# Fitting a minibinder to a glyoxalase-like domain

An exposed β-strand beside a hydrophobic patch poses a double problem: a binder has to satisfy backbone hydrogen bonds while fitting its side chains against an uneven surface. That was the situation on this target, a Glyoxalase/Bleomycin resistance-like N-terminal domain-containing protein from Pseudomonadota. All structures and binding changes described here were computed, and none was observed experimentally.

Target sequence, possibly one domain of the protein: MTRMIFVNMPVTDLGASMAFYQALGFENNPTFTDETAACMVWSETISVMLLTHDKWRTFTSRPIPPATPVR

Starting 88-residue minibinder: DDNVFIEVNIVDEDDEDENRVLWLEIFKDGEEVVLRIIDENGKVLGEFRGDKSRDEMIFEALKVIAFFAEEPLDPDLSADEYLELLKQ

In the starting model, the binder's first strand paired with target Met4, Phe6 and Asn8, while its first helix lay against hydrophobic target residues including Phe20, Leu24 and Phe26. Mutations always refer to the binder. Each variant was built on the best design so far, called the reference, and compared with it.

## Variant 1

The p.Asp55Tyr and p.Ala69Glu variant was dropped, with weaker predicted binding. On the binder's first helix, Asp55 had rested against target Phe20, whereas tyrosine also reached target Tyr21 and hydrogen-bonded to Ser17. Further along, Glu69 gave up alanine's packing against target Ile5 and only grazed Arg3. That loss may have outweighed the new contacts, but the two effects were not separated.

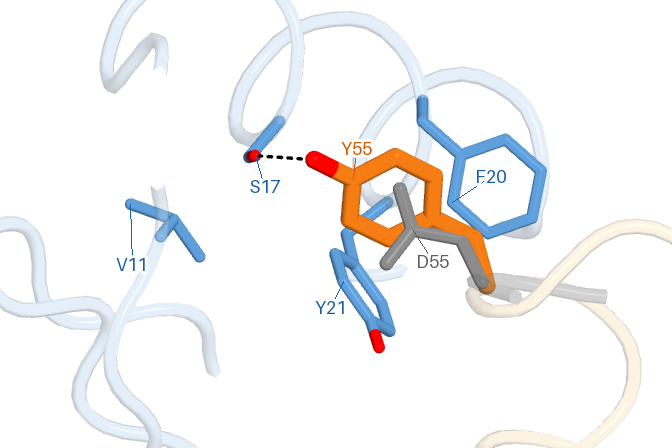
Binder p.Asp55Tyr, with the old side chain gray, the new one orange, and target Val11, Ser17, Phe20 and Tyr21 blue. Here and below, any dashes link polar atoms that lie close in one sampled model; some don't hold up in repeat predictions, and the text doesn't count them.

## Variant 2

Judged against the reference, p.Asp14Gln, p.Asp55Asn, p.Leu62Glu and p.Ile65Met together conferred greatly diminished predicted binding. The binder could no longer be placed reliably. Its Leu62 had packed against target Val7, so a charge in that hydrophobic spot was a plausible cause, although the other mutations could have contributed.

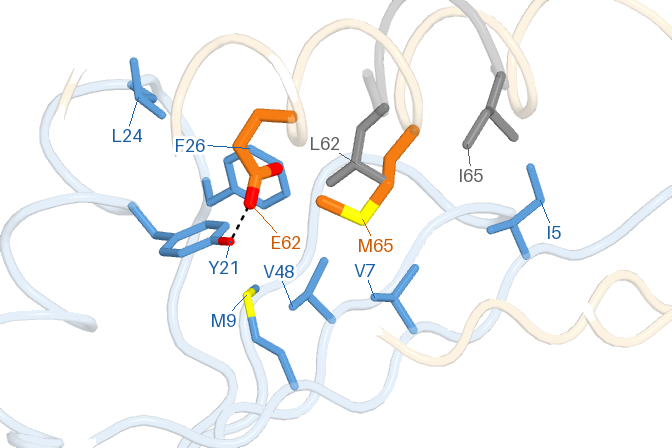
Binder p.Leu62Glu and p.Ile65Met with target Ile5, Val7, Phe26 and Val48.

## Variant 3

With p.Val11Tyr, p.Glu13Leu, p.Asn19His and p.Phe59Leu in place, the binder was predicted to underperform the reference. Its Tyr11 preserved the strand pairing, and Leu13 added a backbone hydrogen bond to target Thr2. However, the smaller Leu59 lost target Phe26, and binder Asp12 lost its salt bridge to target Arg3. The extra backbone bond apparently did not compensate.

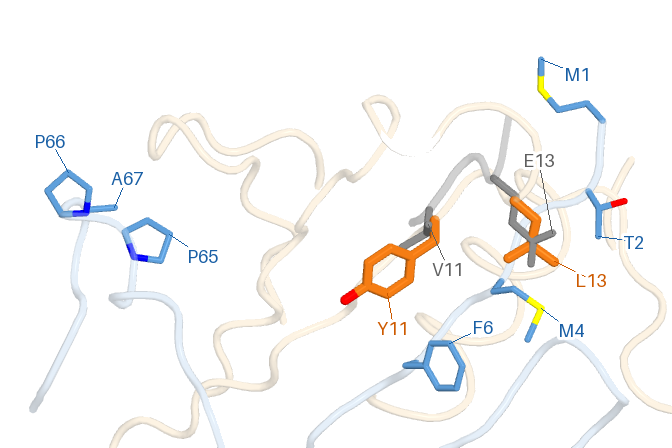
Binder p.Val11Tyr and p.Glu13Leu with target Thr2, Met4 and Phe6.

## Variant 4

The p.Glu16Gly and p.Arg54Lys variant was discarded, as it was predicted to bind worse. Binder loop position 16 had no lasting contact either way, while lysine lost arginine's faint contact with target Pro10 and Val11. The salt bridge from binder Asp12 to target Arg3 also disappeared, perhaps because glycine loosened the nearby loop.

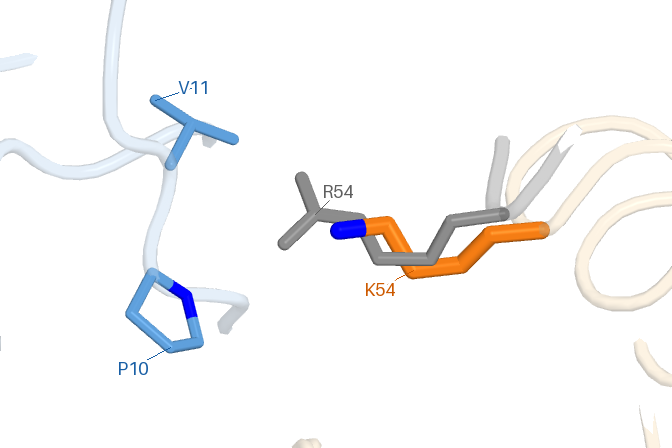
Binder p.Arg54Lys with target Pro10 and Val11.

## Variant 5

Relative to the reference, p.Val8Trp with p.Leu73Asp conferred much weaker predicted binding. No dependable binding geometry emerged. Binder Val8 had sat against target Val7 in the middle of the paired strand, where tryptophan may have been too bulky. Binder Leu73 had no persistent target contact, but replacing it could have disturbed the fold.

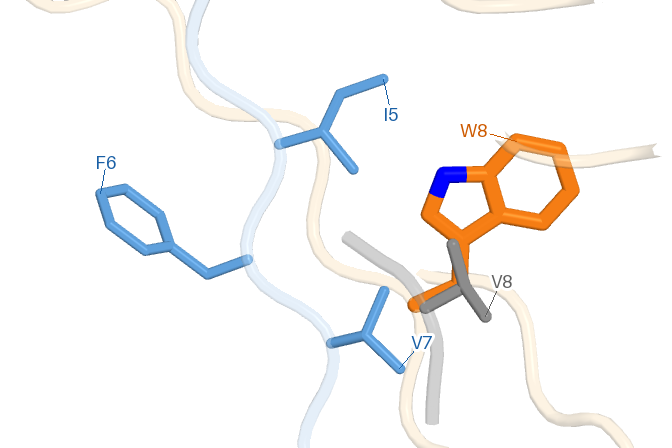
Binder p.Val8Trp with target Ile5, Phe6 and Val7.

## Variant 6

With p.Asp55His alone, the binder was predicted to outperform the reference and took its place. Aspartate had packed only against target Phe20. Histidine retained that contact and both packed against and hydrogen-bonded to target Ser17 and Tyr21. An imidazole combines a flat ring with polar nitrogens, which probably suited this cluster of aromatic rings and hydroxyls.

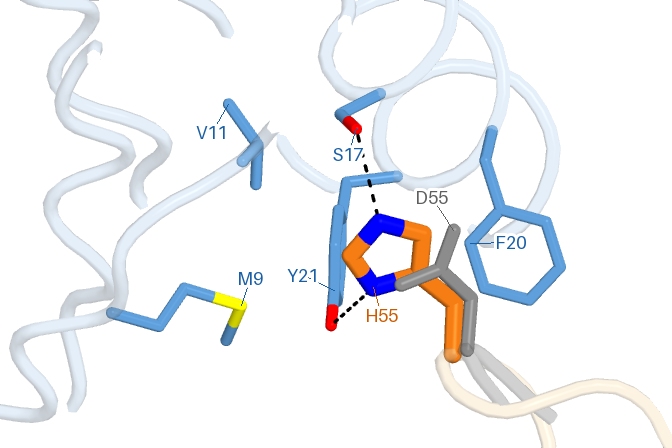
Binder p.Asp55His with target Ser17, Phe20 and Tyr21.

## Variant 7

The p.Ile6Gln, p.Glu7Asp, p.Val44Ala and p.Ser53Phe variant was dropped, with far worse predicted binding. Its position on the target became uncertain. Binder Ile6 had covered target Met9, while Glu7 had hydrogen-bonded to target Asn8 and formed a salt bridge with Arg62. Making one polar and shortening the other may have undermined the strand's hold.

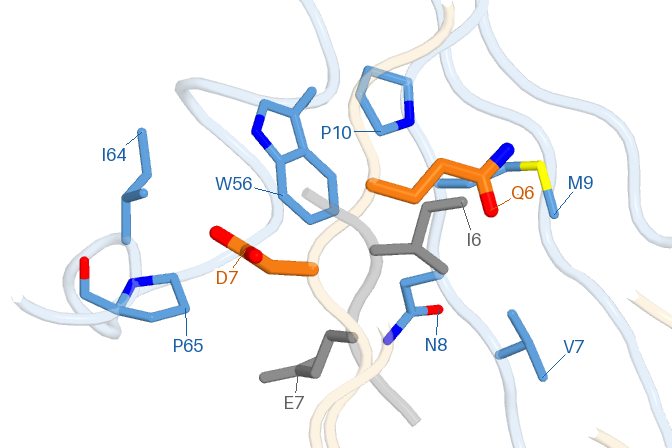
Binder p.Glu7Asp and p.Ile6Gln, overlaid on the earlier pose, with target Val7, Asn8 and Met9.

## Variant 8

Compared with the reference, p.Ile10Glu plus p.Glu25Asp sharply diminished predicted binding. Binder Ile10 had only brushed the target strand, whereas glutamate packed against target Met1 and formed a salt bridge with Arg3. Asp25, on the binder's second strand, grazed target Thr68. These added contacts did not explain the result, although the whole binder also shifted.

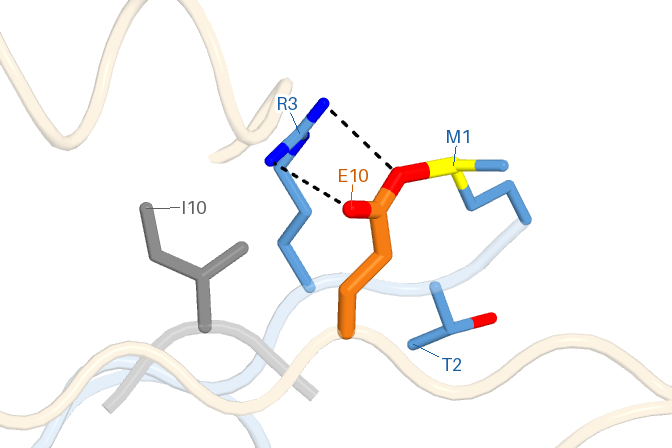
Binder p.Ile10Glu, with the earlier binder overlaid on the new pose, beside target Met1, Thr2 and Arg3.

## Variant 9

Carrying p.Phe59Ala, the binder fell short of the reference in predicted binding. The phenyl ring on its first helix had lain against target Leu24 and Phe26, while alanine scarcely reached Leu24. Despite new contacts elsewhere, this single mutation suggested that the patch needed a large hydrophobic side chain.

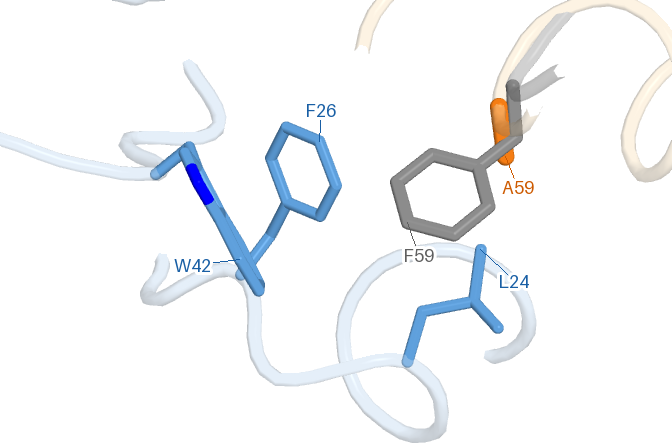
Binder p.Phe59Ala with target Leu24, Phe26 and Trp42.

## Variant 10

The p.Asp1Ser and p.Phe5Leu variant was a keeper, predicted to bind better, and became the reference. Binder position 1 had no stable target contact before or after. On the first strand, Phe5 had packed against target Pro65, while leucine only skimmed target Pro10 and Trp56. The contacts did not explain the gain, and neither mutation was tested alone.

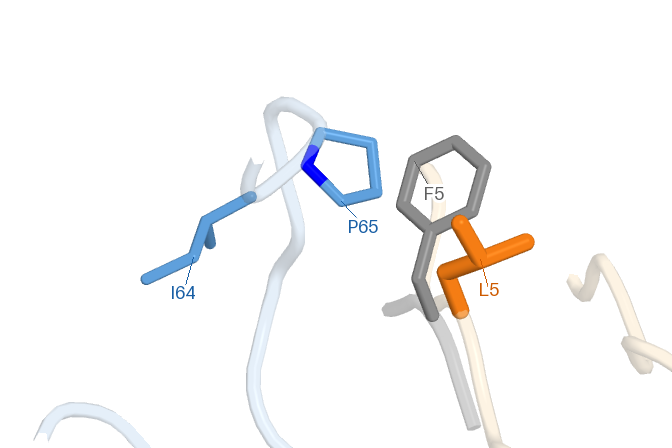
Binder p.Phe5Leu with target Ile64 and Pro65.

## Variant 11

Judged against the new reference, p.Leu62Asn conferred far weaker predicted binding. Binder Leu62 had been packing against target Ile46, and with asparagine no reliable complex was obtained. The two side chains are broadly similar in size, so the likely cost was burying a polar amide on a hydrophobic surface.

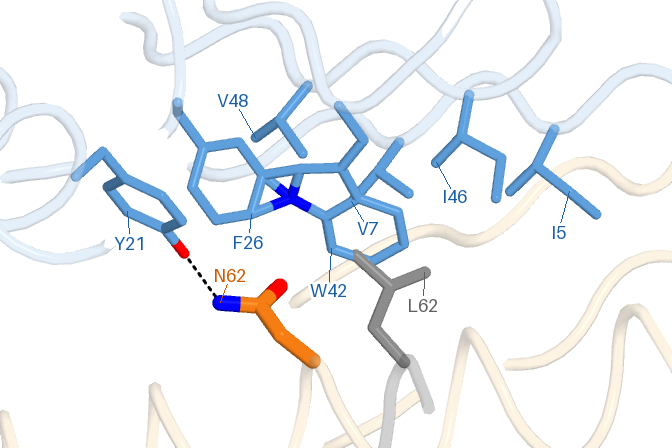
Binder p.Leu62Asn with target Val7, Phe26, Ile46 and Val48.

## Variant 12

With p.Val4Glu and p.His55Asp in place, the binder was predicted to underperform the reference by a wide margin. Its Glu4 gained only a glancing contact with target Pro10. Restoring Asp55 removed the hydrogen bonds to target Ser17 and Tyr21, and binder Leu62 lost its packing against target Ile46. This agreed with histidine's earlier benefit, though Glu4 may have added to the damage.

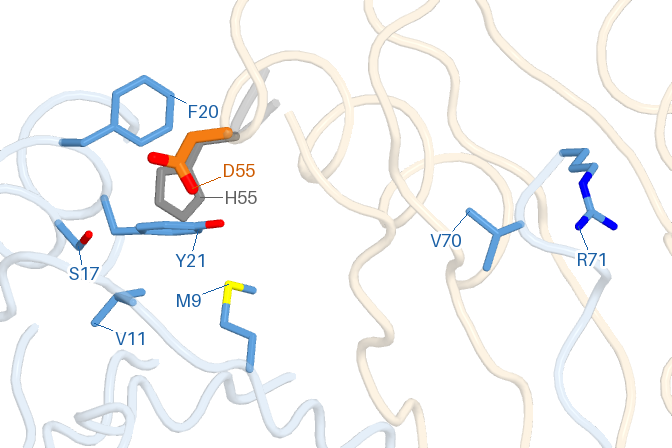
Binder p.His55Asp with target Ser17, Phe20 and Tyr21.

## Variant 13

The p.Leu86Ile variant brought essentially no predicted gain or loss, and was not carried forward. Neither side chain at this site on the binder's second helix engaged the target consistently. Binder Phe59 lost its contact with target Trp42, apparently at little cost.

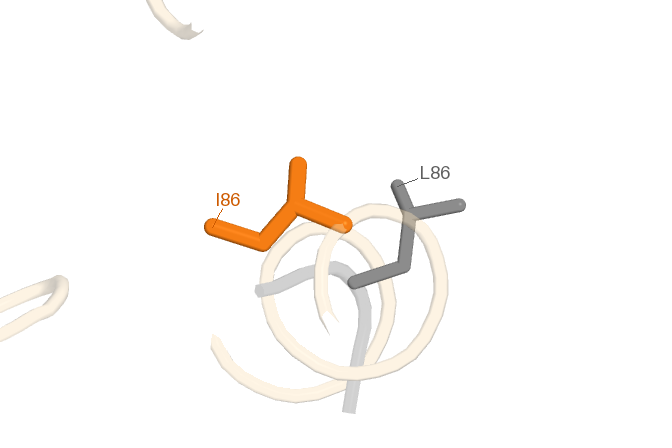
Binder p.Leu86Ile, with no target residue near enough to draw.

## Variant 14

Against the reference, p.Ile6Val conferred improved predicted binding and was carried forward. Both side chains packed against target Met9, and binder Asp12 picked up a contact with target Met1. Valine retains the β-branching that favors strands and may have fitted more comfortably, but the contacts offered no clear explanation.

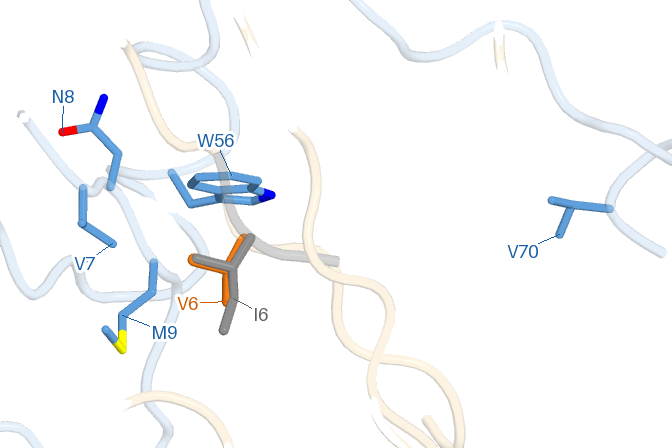
Binder p.Ile6Val with target Val7, Asn8 and Met9.

## Variant 15

With p.Asn9Phe, p.Asp12Glu, p.Glu56Gln and p.Ala66Asn, the binder fell far below the reference in predicted binding. Its Phe9 kept the backbone bond to target Phe6, Glu12 kept the salt bridge to target Arg3, and Gln56 stayed against target Phe20. Binder Asn66 pressed against target Trp42 and Ile46, possibly burying an unsatisfied amide, but the largely preserved contacts did not account for so large a drop.

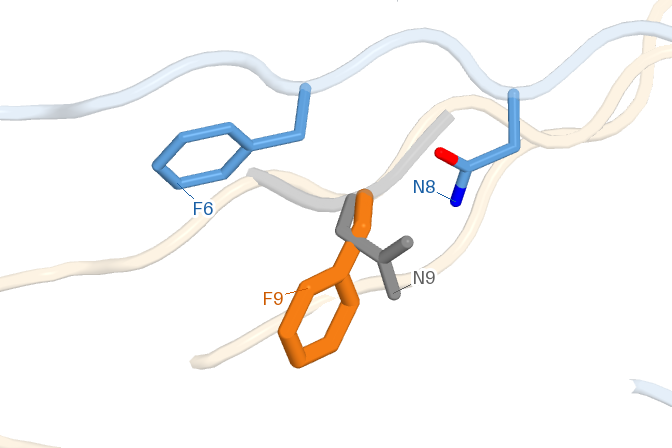
Binder p.Asn9Phe with target Phe6 and Asn8.

## Variant 16

The p.Val8Ile, p.Glu40Tyr, p.Leu62Glu and p.Ala69Phe variant was rejected, with much poorer predicted binding. Binder Ile8 still met target Val7 and Phe69 lay against target Arg3, but Glu62 lost all of leucine's light hydrophobic contacts. The binder shifted, breaking hydrogen bonds from its Glu7 to target Asn8 and from its His55 to target Ser17. Given variant 11, Glu62 was the leading suspect.

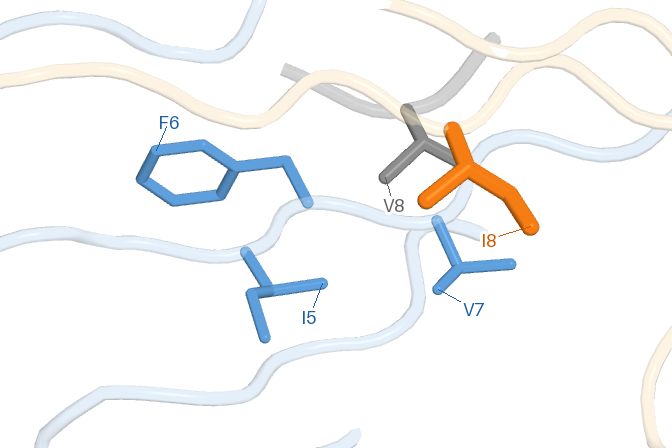
Binder p.Val8Ile with target Ile5, Phe6 and Val7.

## Variant 17

Judged against the reference, p.Val21Thr, p.Val33Thr, p.Ala69Val and p.Glu70Phe together conferred improved predicted binding and were kept. Neither threonine made lasting target contact. On the binder's first helix, Val69 exchanged alanine's backbone hydrogen bond to target Arg3 for packing against Arg3 and Ile5. Binder Glu70 had lacked a steady partner, whereas phenylalanine reached target Arg3, Ile5, Thr45 and Ile46. Broader hydrophobic coverage probably helped, though no single mutation could be credited.

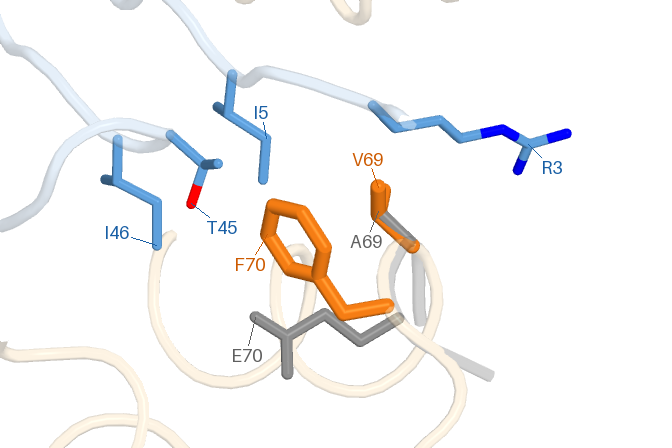
Binder p.Glu70Phe and p.Ala69Val with target Arg3, Ile5, Thr45 and Ile46.

## The resulting design

Variant 17 was the best overall, with far better predicted binding than the start. It carried p.Asp1Ser, p.Phe5Leu, p.Ile6Val, p.Val21Thr, p.Val33Thr, p.Asp55His, p.Ala69Val and p.Glu70Phe.

Final sequence: SDNVLVEVNIVDEDDEDENRTLWLEIFKDGEETVLRIIDENGKVLGEFRGDKSRHEMIFEALKVIAFFVFEPLDPDLSADEYLELLKQ

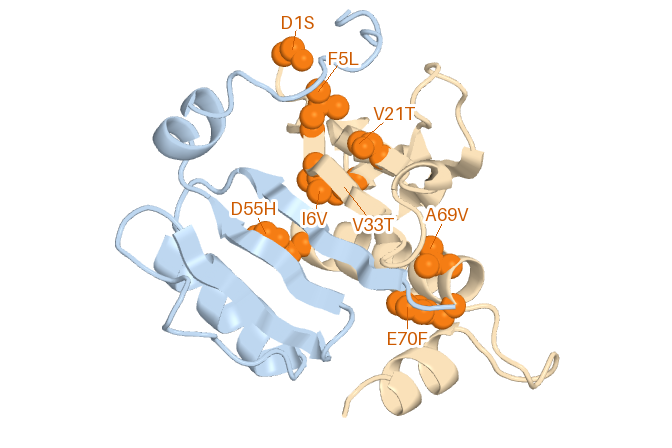
The whole final complex, with the target pale blue, the binder pale orange, and side chains that differ from the start as orange spheres.

## What this target wanted from a binder

The predictions favored a strand whose backbone paired with the target through binder positions 7, 9, 11 and 13. Compact valines at 6, 8 and 11 met target Met9, Val7 and Phe6, respectively, while binder Glu7 and Asp12 formed salt bridges with target Arg62 and Arg3.

On the binder's first helix, single mutations supported histidine at 55 for target Ser17 and Tyr21, a large hydrophobe at 59 for target Leu24 and Phe26, and leucine at 62 near target Ile46. Binder Val69 and Phe70 were favored only as part of a group. The binder's Leu83, Glu84 and Lys87 also met target Trp42, but were never varied.

The predictions argued most directly against polarity at binder position 62 and against shrinking Phe59. Less certainly, because other mutations came along, they also disfavored a bulky residue at 8 and polar or charged replacements at 6 and 10.